# Design review: a nanobody against a Burkholderiaceae KOW domain-containing protein

Target, a KOW domain-containing protein from Burkholderiaceae: MASKSGDEVKVGDTLIVGFNGGIAQVKALRPYQGQLLELMGEGTQIASFHGTPAEMTLCAKSVFNVA

Starting nanobody (numbered sequentially, not by an antibody scheme): QVQLVESGGGLVQAGGSLRLSCAASGRISSNYATGWFRQAPGKEREIVGAISNAGGRTYYADSVRGRVTISRDYAQNTVYLQMNSLKPEDTAVYYCAAFDISLITSEADKIGTSYWGQGTQVTVSS

Here is the predicted structure of the unmutated complex.
Amino acid sequence: MASKSGDEVKVGDTLIVGFNGGIAQVKALRPYQGQLLELMGEGTQIASFHGTPAEMTLCAKSVFNVA
Amino acid sequence: QVQLVESGGGLVQAGGSLRLSCAASGRISSNYATGWFRQAPGKEREIVGAISNAGGRTYYADSVRGRVTISRDYAQNTVYLQMNSLKPEDTAVYYCAAFDISLITSEADKIGTSYWGQGTQVTVSS
Repeated sequence: MASKSGDEVKVGDTLIVGFNGGIAQVKALRPYQGQLLELMGEGTQIASFHGTPAEMTLCAKSVFNVA
Repeated sequence: QVQLVESGGGLVQAGGSLRLSCAASGRISSNYATGWFRQAPGKEREIVGAISNAGGRTYYADSVRGRVTISRDYAQNTVYLQMNSLKPEDTAVYYCAAFDISLITSEADKIGTSYWGQGTQVTVSS
């Protein structure tokens, strides 16, 4: 099991998540531009996923498990 | 299930200091942050600052930056808001809340929160 910080996740990565049956493939990424950027870390991204309307904020300072 | 209990509010003179406490009963996930919010009469609730559960990173709103400090006691599962150089404009009900950082998206920046405290009044007299 590999891991990435939130700023290192790329379109096409499959993340281990708590929705969509436990995994979701990143469809698109856009930068987080809200007031909490300092808390989350520069490079924080918002991900959308194939097969679900859910979005997830990928904090730059957090680690995500990649399948 | 997590419950948040604030304490430490009260009446203080301008220029004074006050420390608020937010004790959590239960486990809060590492992708959460704990934040302090305030609401003055006739105004919308606004964030004062927050601290991430993992790593202890902090955020402070511009209106309070340099005058407040948020810290965490992991052993007691408690987050503190130290407020210094208080001004009458700081008068408000102060709430603590725990919120999932991954659910906060850009410009709308509405802090959807899973857990809120009951609020504690801070009154700063001139």

All structures and binding effects here are computed estimates that only experiments could confirm.

## Mutant 1: F99Y, S106N, D109Y

These swaps fell in the nanobody's CDR3, where Phe99 grazed target Leu36, Ser106 grazed target Tyr32 and Ile46, and Asp109 had no steady partner. The predicted consequence for complex formation was a loss. The mutant had no reliable pose and no single swap could be blamed, so the starting design remained the baseline.

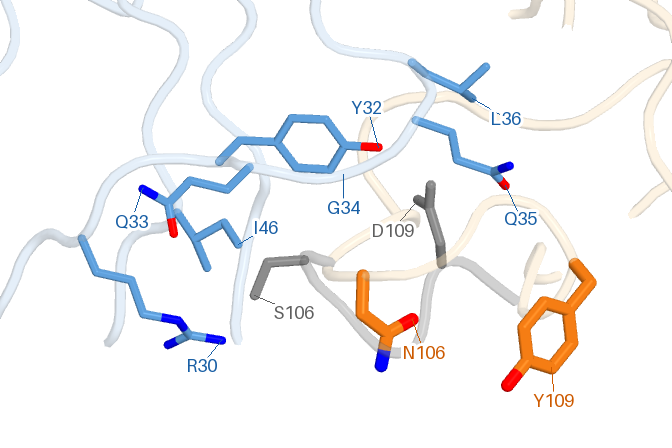
S106N and D109Y near target Tyr32, Gln35, Leu36 and Ile46, with old side chains in gray, new ones in orange and target residues in blue. Dashes in these pictures mark polar contacts in a single prediction; the text follows the consensus of the predictions, so the two can differ.

## Mutant 2: T105Q

Thr105 in CDR3 rested against Ile46, on a target strand. Set against the baseline, T105Q was a weaker predicted binder and was dropped. It could not be placed with confidence. A compact side chain may fit beside Ile46 better than a long, polar glutamine.

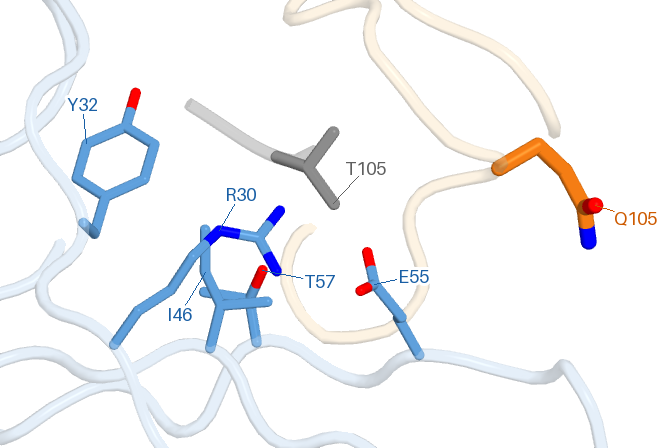
T105Q overlaid on the baseline pose, near target Tyr32, Ile46 and Thr57.

## Mutant 3: I101N

Ile101 in CDR3 lay against target Met40 and Cys59. In the computational screen, I101N was predicted to weaken binding and was rejected. No dependable pose emerged, probably because a polar amide is costly to bury against these nonpolar, sulfur-containing side chains.

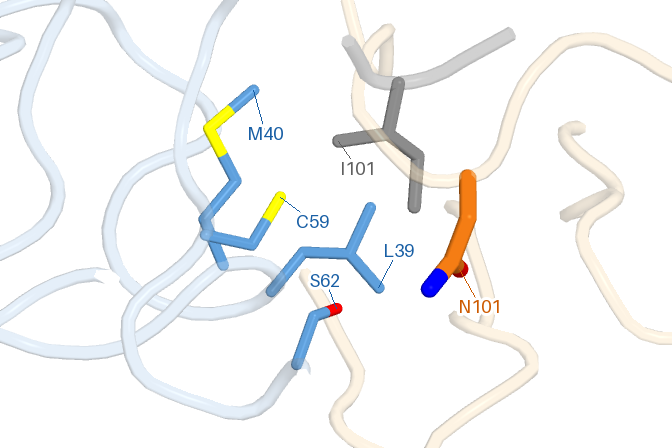
I101N overlaid on the baseline pose, near target Leu39, Met40 and Cys59.

## Mutant 4: I101L

This swap moved the branch point of Ile101, the side chain facing target Met40 and Cys59. Introduced into the baseline, it produced a predicted gain in binding and was carried forward. Leu101 kept both partners, and the nanobody's Tyr59 picked up target Leu39. Leucine probably offered the same hydrophobicity in a shape that settled better into the site.

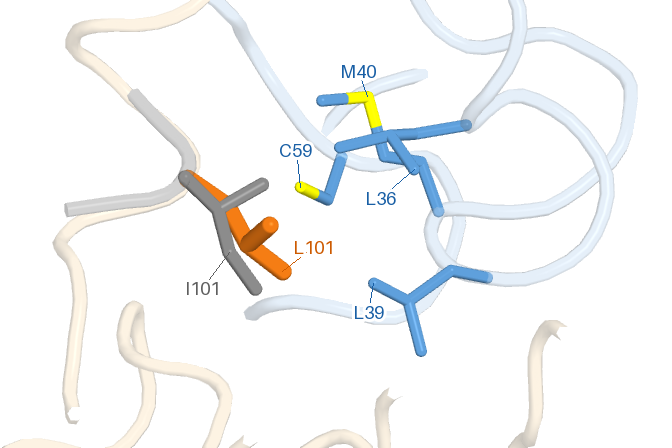
I101L beside target Leu36, Leu39, Met40 and Cys59.

## Mutant 5: S102R

Ser102 in CDR3 touched target Met56 and made a backbone-to-backbone hydrogen bond with target Thr57. With S102R, binding was expected to increase greatly, and the mutant became the baseline.

Arg102 preserved both interactions and also reached target Phe64. Elsewhere, the nanobody's Ser52 gained target Leu39 as Ala50 lost it, while Tyr59 engaged target Gln35 and Phe99 engaged target Leu36. Arginine's long stem and flat guanidinium group can lie along methionine and aromatic side chains, so the benefit likely came from added packing. No salt bridge was seen for it.

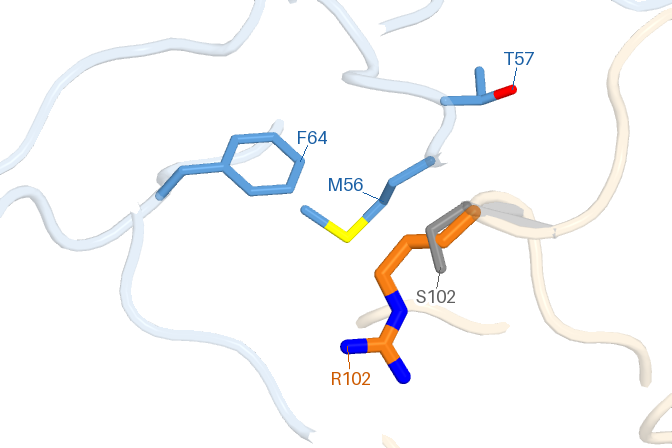
S102R beside target Met56, Thr57 and Phe64.

## Mutant 6: I51L, L101Q, I104D

Ile51 in CDR2 only brushed target Leu39, while Leu101 contacted target Leu39, Met40 and Cys59. Ile104 in CDR3 lay against target Tyr32 and Met40, its backbone hydrogen-bonded to target Thr57. With these swaps in place, the model appeared to underperform the baseline by a wide margin.

The mutant lacked a reliable pose and was discarded. Putting an amide and a carboxylate on the hydrophobic surface around Met40 was a plausible cause, though the swaps were not separated.

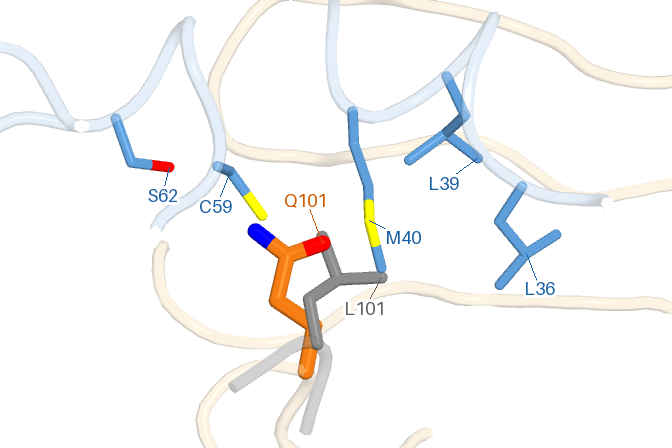
L101Q overlaid on the baseline pose, near target Leu39, Met40 and Cys59.

## Mutant 7: R57K, R102V, S106Y

Arg57 in CDR2 hydrogen-bonded to the backbone of target Leu39 and lay against that residue and Lys61. Arg102 covered target Met56 and Phe64, and Ser106 skimmed target Tyr32. The predicted effect on complex formation was a large loss, so the baseline stood.

The complex could not be modelled confidently. Valine lacks arginine's reach and lysine its flat hydrogen-bonding group, but the added tyrosine could also have contributed.

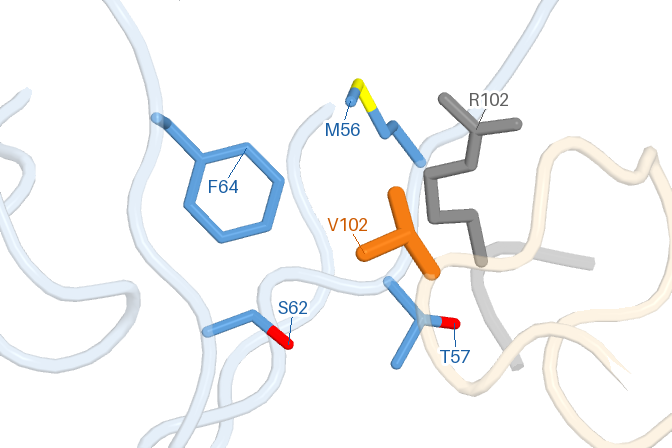
R102V beside target Met56, Thr57 and Phe64.

## Mutant 8: R102I

This swap replaced only Arg102, which spanned target Met56 and Phe64 and paired with the backbone of Thr57. Against the baseline, R102I was a much weaker predicted binder and was dropped. It had no trustworthy pose. Hydrophobicity alone seemed insufficient here: isoleucine is shorter and branches next to the backbone, which may have denied it arginine's path toward Phe64.

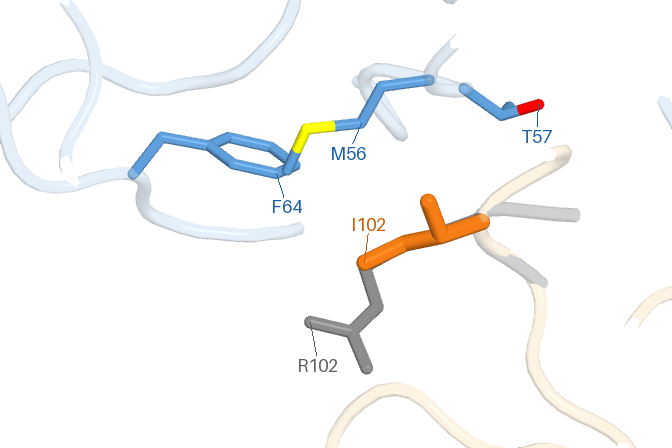
R102I beside target Met56, Thr57 and Phe64.

## Mutant 9: S29P, E107D, K110V

Glu107 in CDR3 touched target Gln35, while Ser29 in CDR1 and Lys110 in CDR3 had no lasting target contact. In the screen, the combination was predicted to strengthen binding, and all three swaps entered the baseline.

Asp107 kept the Gln35 contact and added a hydrogen bond to its backbone. Val110 met target Leu36, Pro29 stayed off the interface, and Ile104 lost target Tyr32. The shorter acid and the small hydrophobe may both have suited this target loop, but their shares, and any effect of the proline, were unresolved.

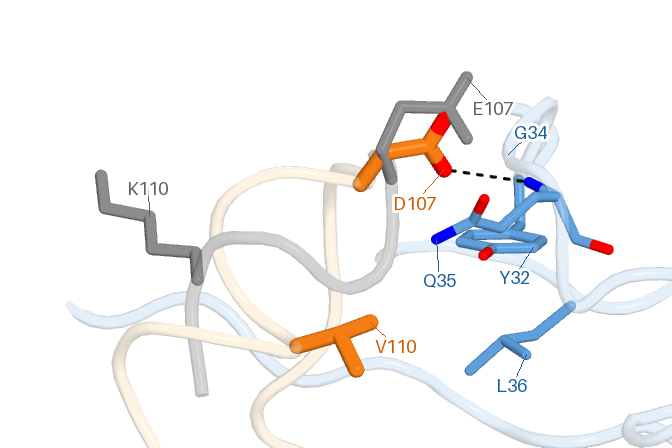
E107D and K110V beside target Tyr32, Gly34, Gln35 and Leu36.

## Mutant 10: A50Q, S52T, D107R

In CDR2, Ala50 grazed target Leu39 and Ser52 rested on it, while Asp107 in CDR3 bonded to the backbone of target Gln35. Introduced into the baseline, these swaps produced a large predicted loss and were rejected. No confident placement was found. Crowding near Leu39 or replacing the short acid with a long base could each have been responsible.

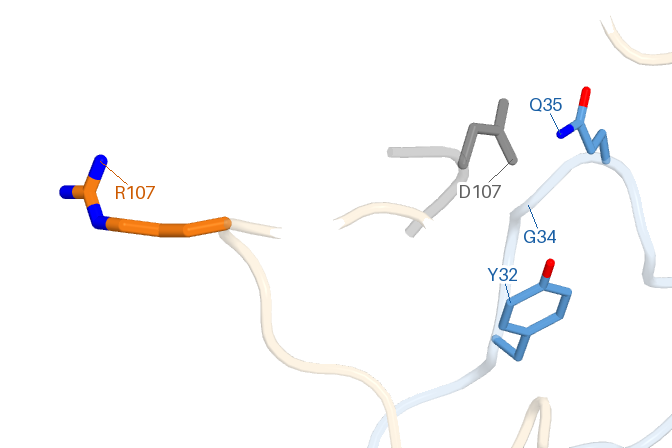
D107R overlaid on the baseline pose, near target Tyr32, Gly34 and Gln35.

## Mutant 11: I104Y

Ile104 contacted target Met40 with its side chain and target Thr57 with its backbone. With I104Y, binding was expected to fall far below the baseline, and the swap was dropped.

Tyr104 nevertheless kept both interactions, touched target Leu36 and hydrogen-bonded to target Gln35, while the nanobody's Val110 lost Leu36. The ring may have crowded its neighbours, but the contacts did not explain so large a decline.

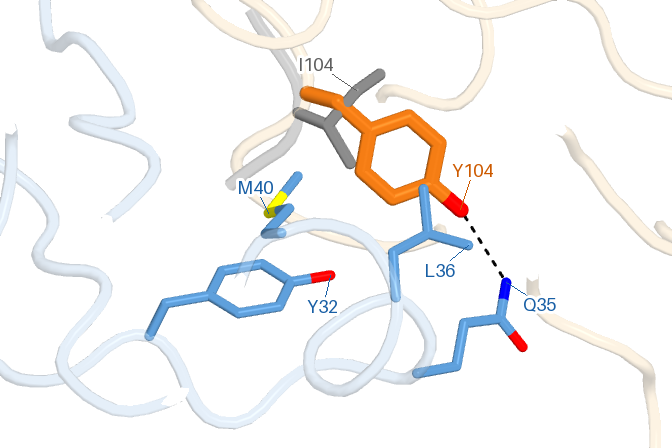
I104Y beside target Tyr32, Gln35, Leu36 and Met40.

## Mutant 12: I104K

Here lysine replaced Ile104, the aliphatic partner of target Met40. With I104K in place, the model appeared to trail the baseline by a long way, and it was set aside. No reliable pose was obtained. Burying a charge beside Met40 was probably costly, and together with the tyrosine result this suggested a preference for a medium-sized aliphatic residue.

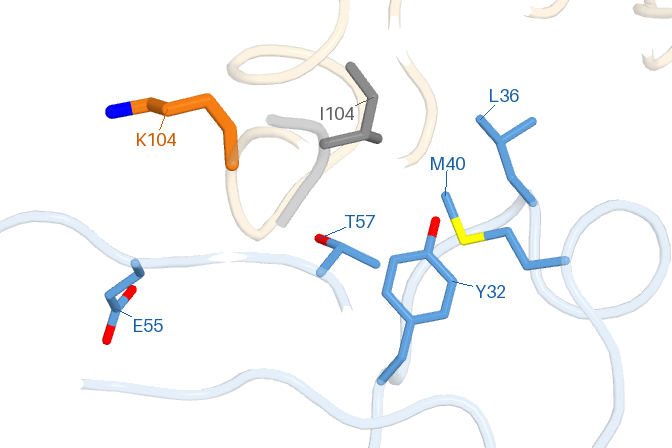
I104K near target Tyr32, Leu36, Met40 and Thr57.

## Mutant 13: S52W, R57H, L101E

The nanobody's Ser52, Arg57 and Leu101 all touched target Leu39. Arg57 also bonded to its backbone and met target Lys61, and Leu101 reached target Met40 and Cys59. The predicted consequence for the complex was a large loss, leaving the baseline unchanged.

The pose was uncertain. A bulky tryptophan, a shorter histidine and a charged glutamate had arrived around Leu39 together, and any of them might have disrupted the fit.

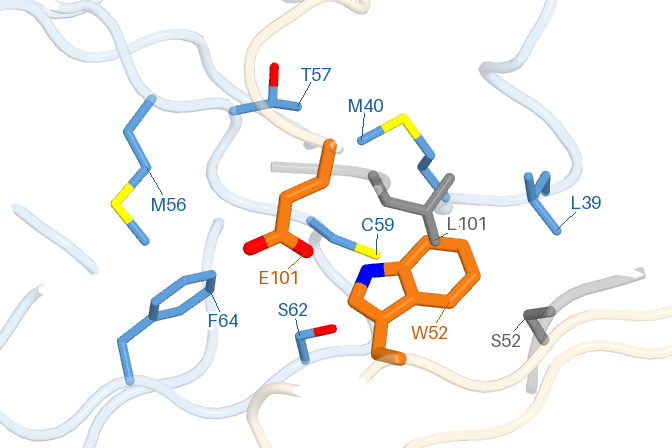
L101E and S52W near target Leu39, Met40 and Cys59.

## Mutant 14: L101Y

This swap put an aromatic ring where Leu101 met target Leu39, Met40 and Cys59. Compared with the baseline, L101Y was a far weaker predicted binder and was rejected.

Tyr101 retained those partners, but the nanobody's Ser52 and Arg57 both lost their packing against Leu39. The larger ring probably pushed CDR2 and the target apart, suggesting that size mattered here as well as hydrophobicity.

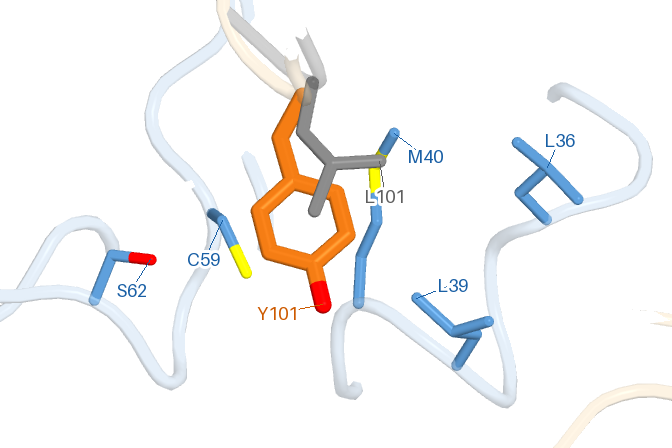
L101Y beside target Leu36, Leu39, Met40 and Cys59.

## Mutant 15: Y59L, R102M, D107N

Tyr59 in CDR2 stretched across target Gln35, Leu36, Glu38 and Leu39. Arg102 engaged target Met56, Thr57 and Phe64, and Asp107 held target Gln35. In the screen, the mutant was predicted to weaken binding and was not kept.

Met102 and Asn107 reproduced their predecessors' contacts, but Leu59 missed Gln35. The nanobody's Ser52, Arg57 and Leu101 no longer packed against Leu39, although Ile104 gained Leu36. Losing tyrosine's broad ring may have loosened this region, but the two changes in charge could also have mattered.

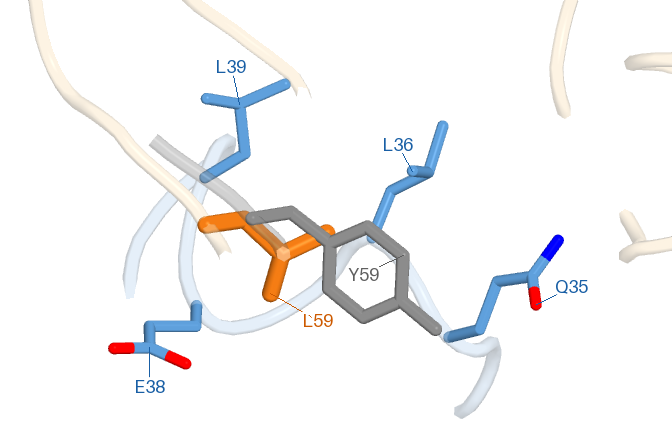
Y59L beside target Gln35, Leu36, Glu38 and Leu39.

## Mutant 16: I51M

Ile51 in CDR2 made only glancing contact with target Leu39. Introduced into the baseline, I51M produced essentially no change in predicted binding and was not adopted. Met51 was equally marginal, suggesting that this side chain contributed little directly to the interface.

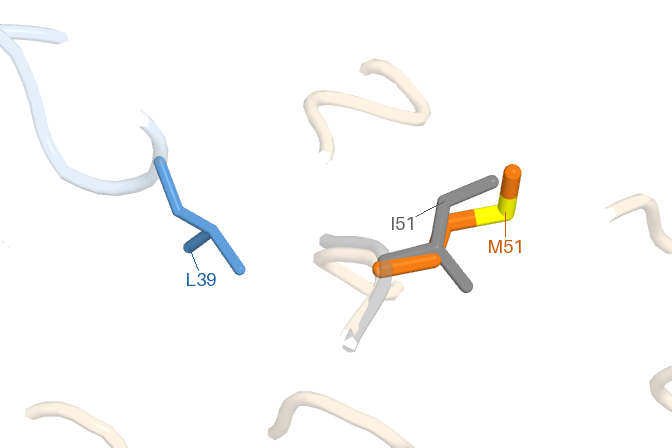
I51M near target Leu39.

## Mutant 17: S52N

Ser52 in CDR2 sat against target Leu39. With S52N, binding was expected to stay about level with the baseline, which kept serine. Asn52 held the contact and added a hydrogen bond to the Leu39 backbone. That bond may only have repaid the cost of stripping water from the amide.

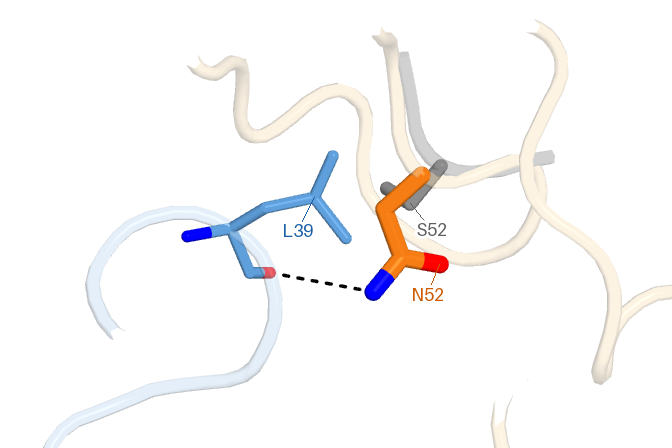
S52N beside target Leu39.

## Mutant 18: F99M

Phe99 in CDR3 leaned on target Leu36. With F99M in place, the model appeared roughly to match the baseline, and phenylalanine stayed. Met99 only grazed Leu36, but the nanobody's Ile104 gained that residue and Ala33 gained target Leu39. These adjustments may have offset the missing ring.

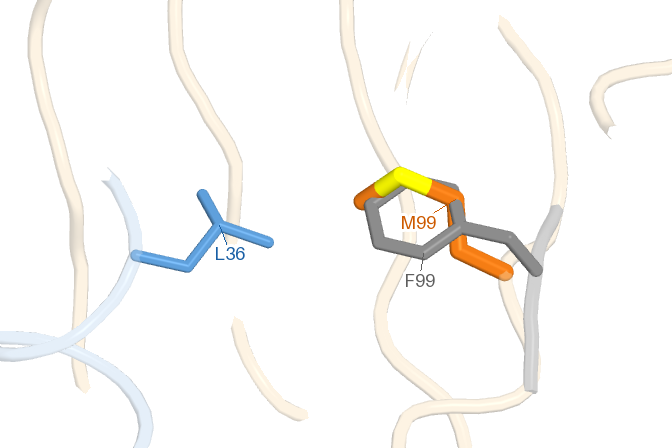
F99M near target Leu36.

## Mutant 19: N31S, S52N, T105V

Asn31 in CDR1 had no steady partner, Ser52 touched target Leu39, and Thr105 touched target Ile46. The predicted consequence for complex formation was little or no difference, so none of the swaps was carried forward.

Ser31 stayed off the interface, Asn52 again bonded to the Leu39 backbone, and Val105 kept Ile46. Valine has nearly threonine's shape, so a compact fit probably mattered more than the hydroxyl, though T105V was not tested alone.

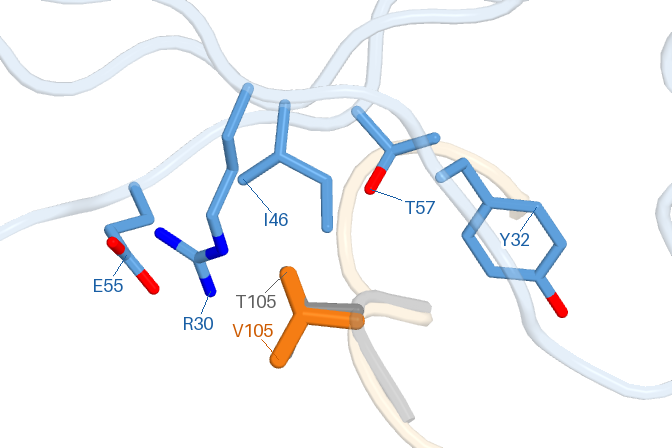
T105V near target Tyr32, Ile46 and Thr57.

## The final design

The best design was mutant 9, which carried S29P, I101L, S102R, E107D and K110V. It had a confidently modelled interface and was predicted to bind far better than the starting nanobody.

Final sequence: QVQLVESGGGLVQAGGSLRLSCAASGRIPSNYATGWFRQAPGKEREIVGAISNAGGRTYYADSVRGRVTISRDYAQNTVYLQMNSLKPEDTAVYYCAAFDLRLITSDADVIGTSYWGQGTQVTVSS

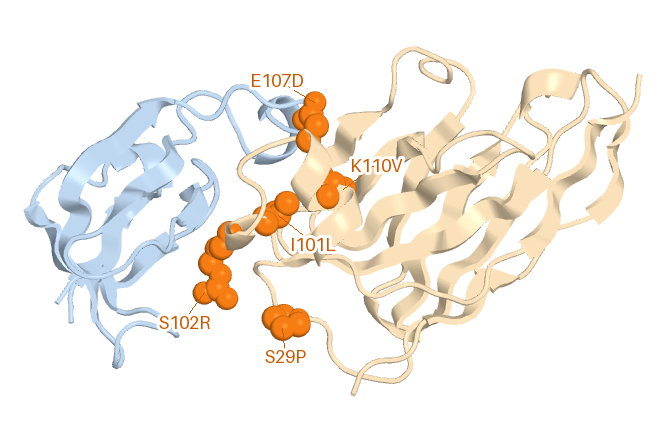
The final complex, with the target in pale blue, the nanobody in pale orange and side chains that differ from the start as orange spheres.

## What the target wants from a binder

The predictions favored medium-sized aliphatic side chains on the target's hydrophobic patch of Leu39, Met40 and Cys59, with leucine at nanobody position 101 and isoleucine at 104. On the neighbouring target strands, they favored the long reach of Arg102 over Met56 and Phe64, backbone hydrogen bonds from positions 102 and 104 to Thr57, and a compact residue at 105 against Ile46.

Along target residues 35 to 39, the preferred model placed Asp107 at the Gln35 backbone, Phe99 and Val110 on Leu36, and the broad Tyr59 ring across the stretch. Ser52 and Arg57 flanked Leu39, and framework Arg65 formed a salt bridge with Glu38. Of these positions, only 52 and 99 were varied alone, tolerating asparagine and methionine respectively, and 65 was never varied.

The predictions argued against polar, charged or bulky aromatic residues at 101 and 104, shorter branched residues at 102, and glutamine at 105. An extra hydrogen bond did not by itself improve predicted binding, and the preferred designs kept CDR2 and CDR3 closely packed around target Leu39.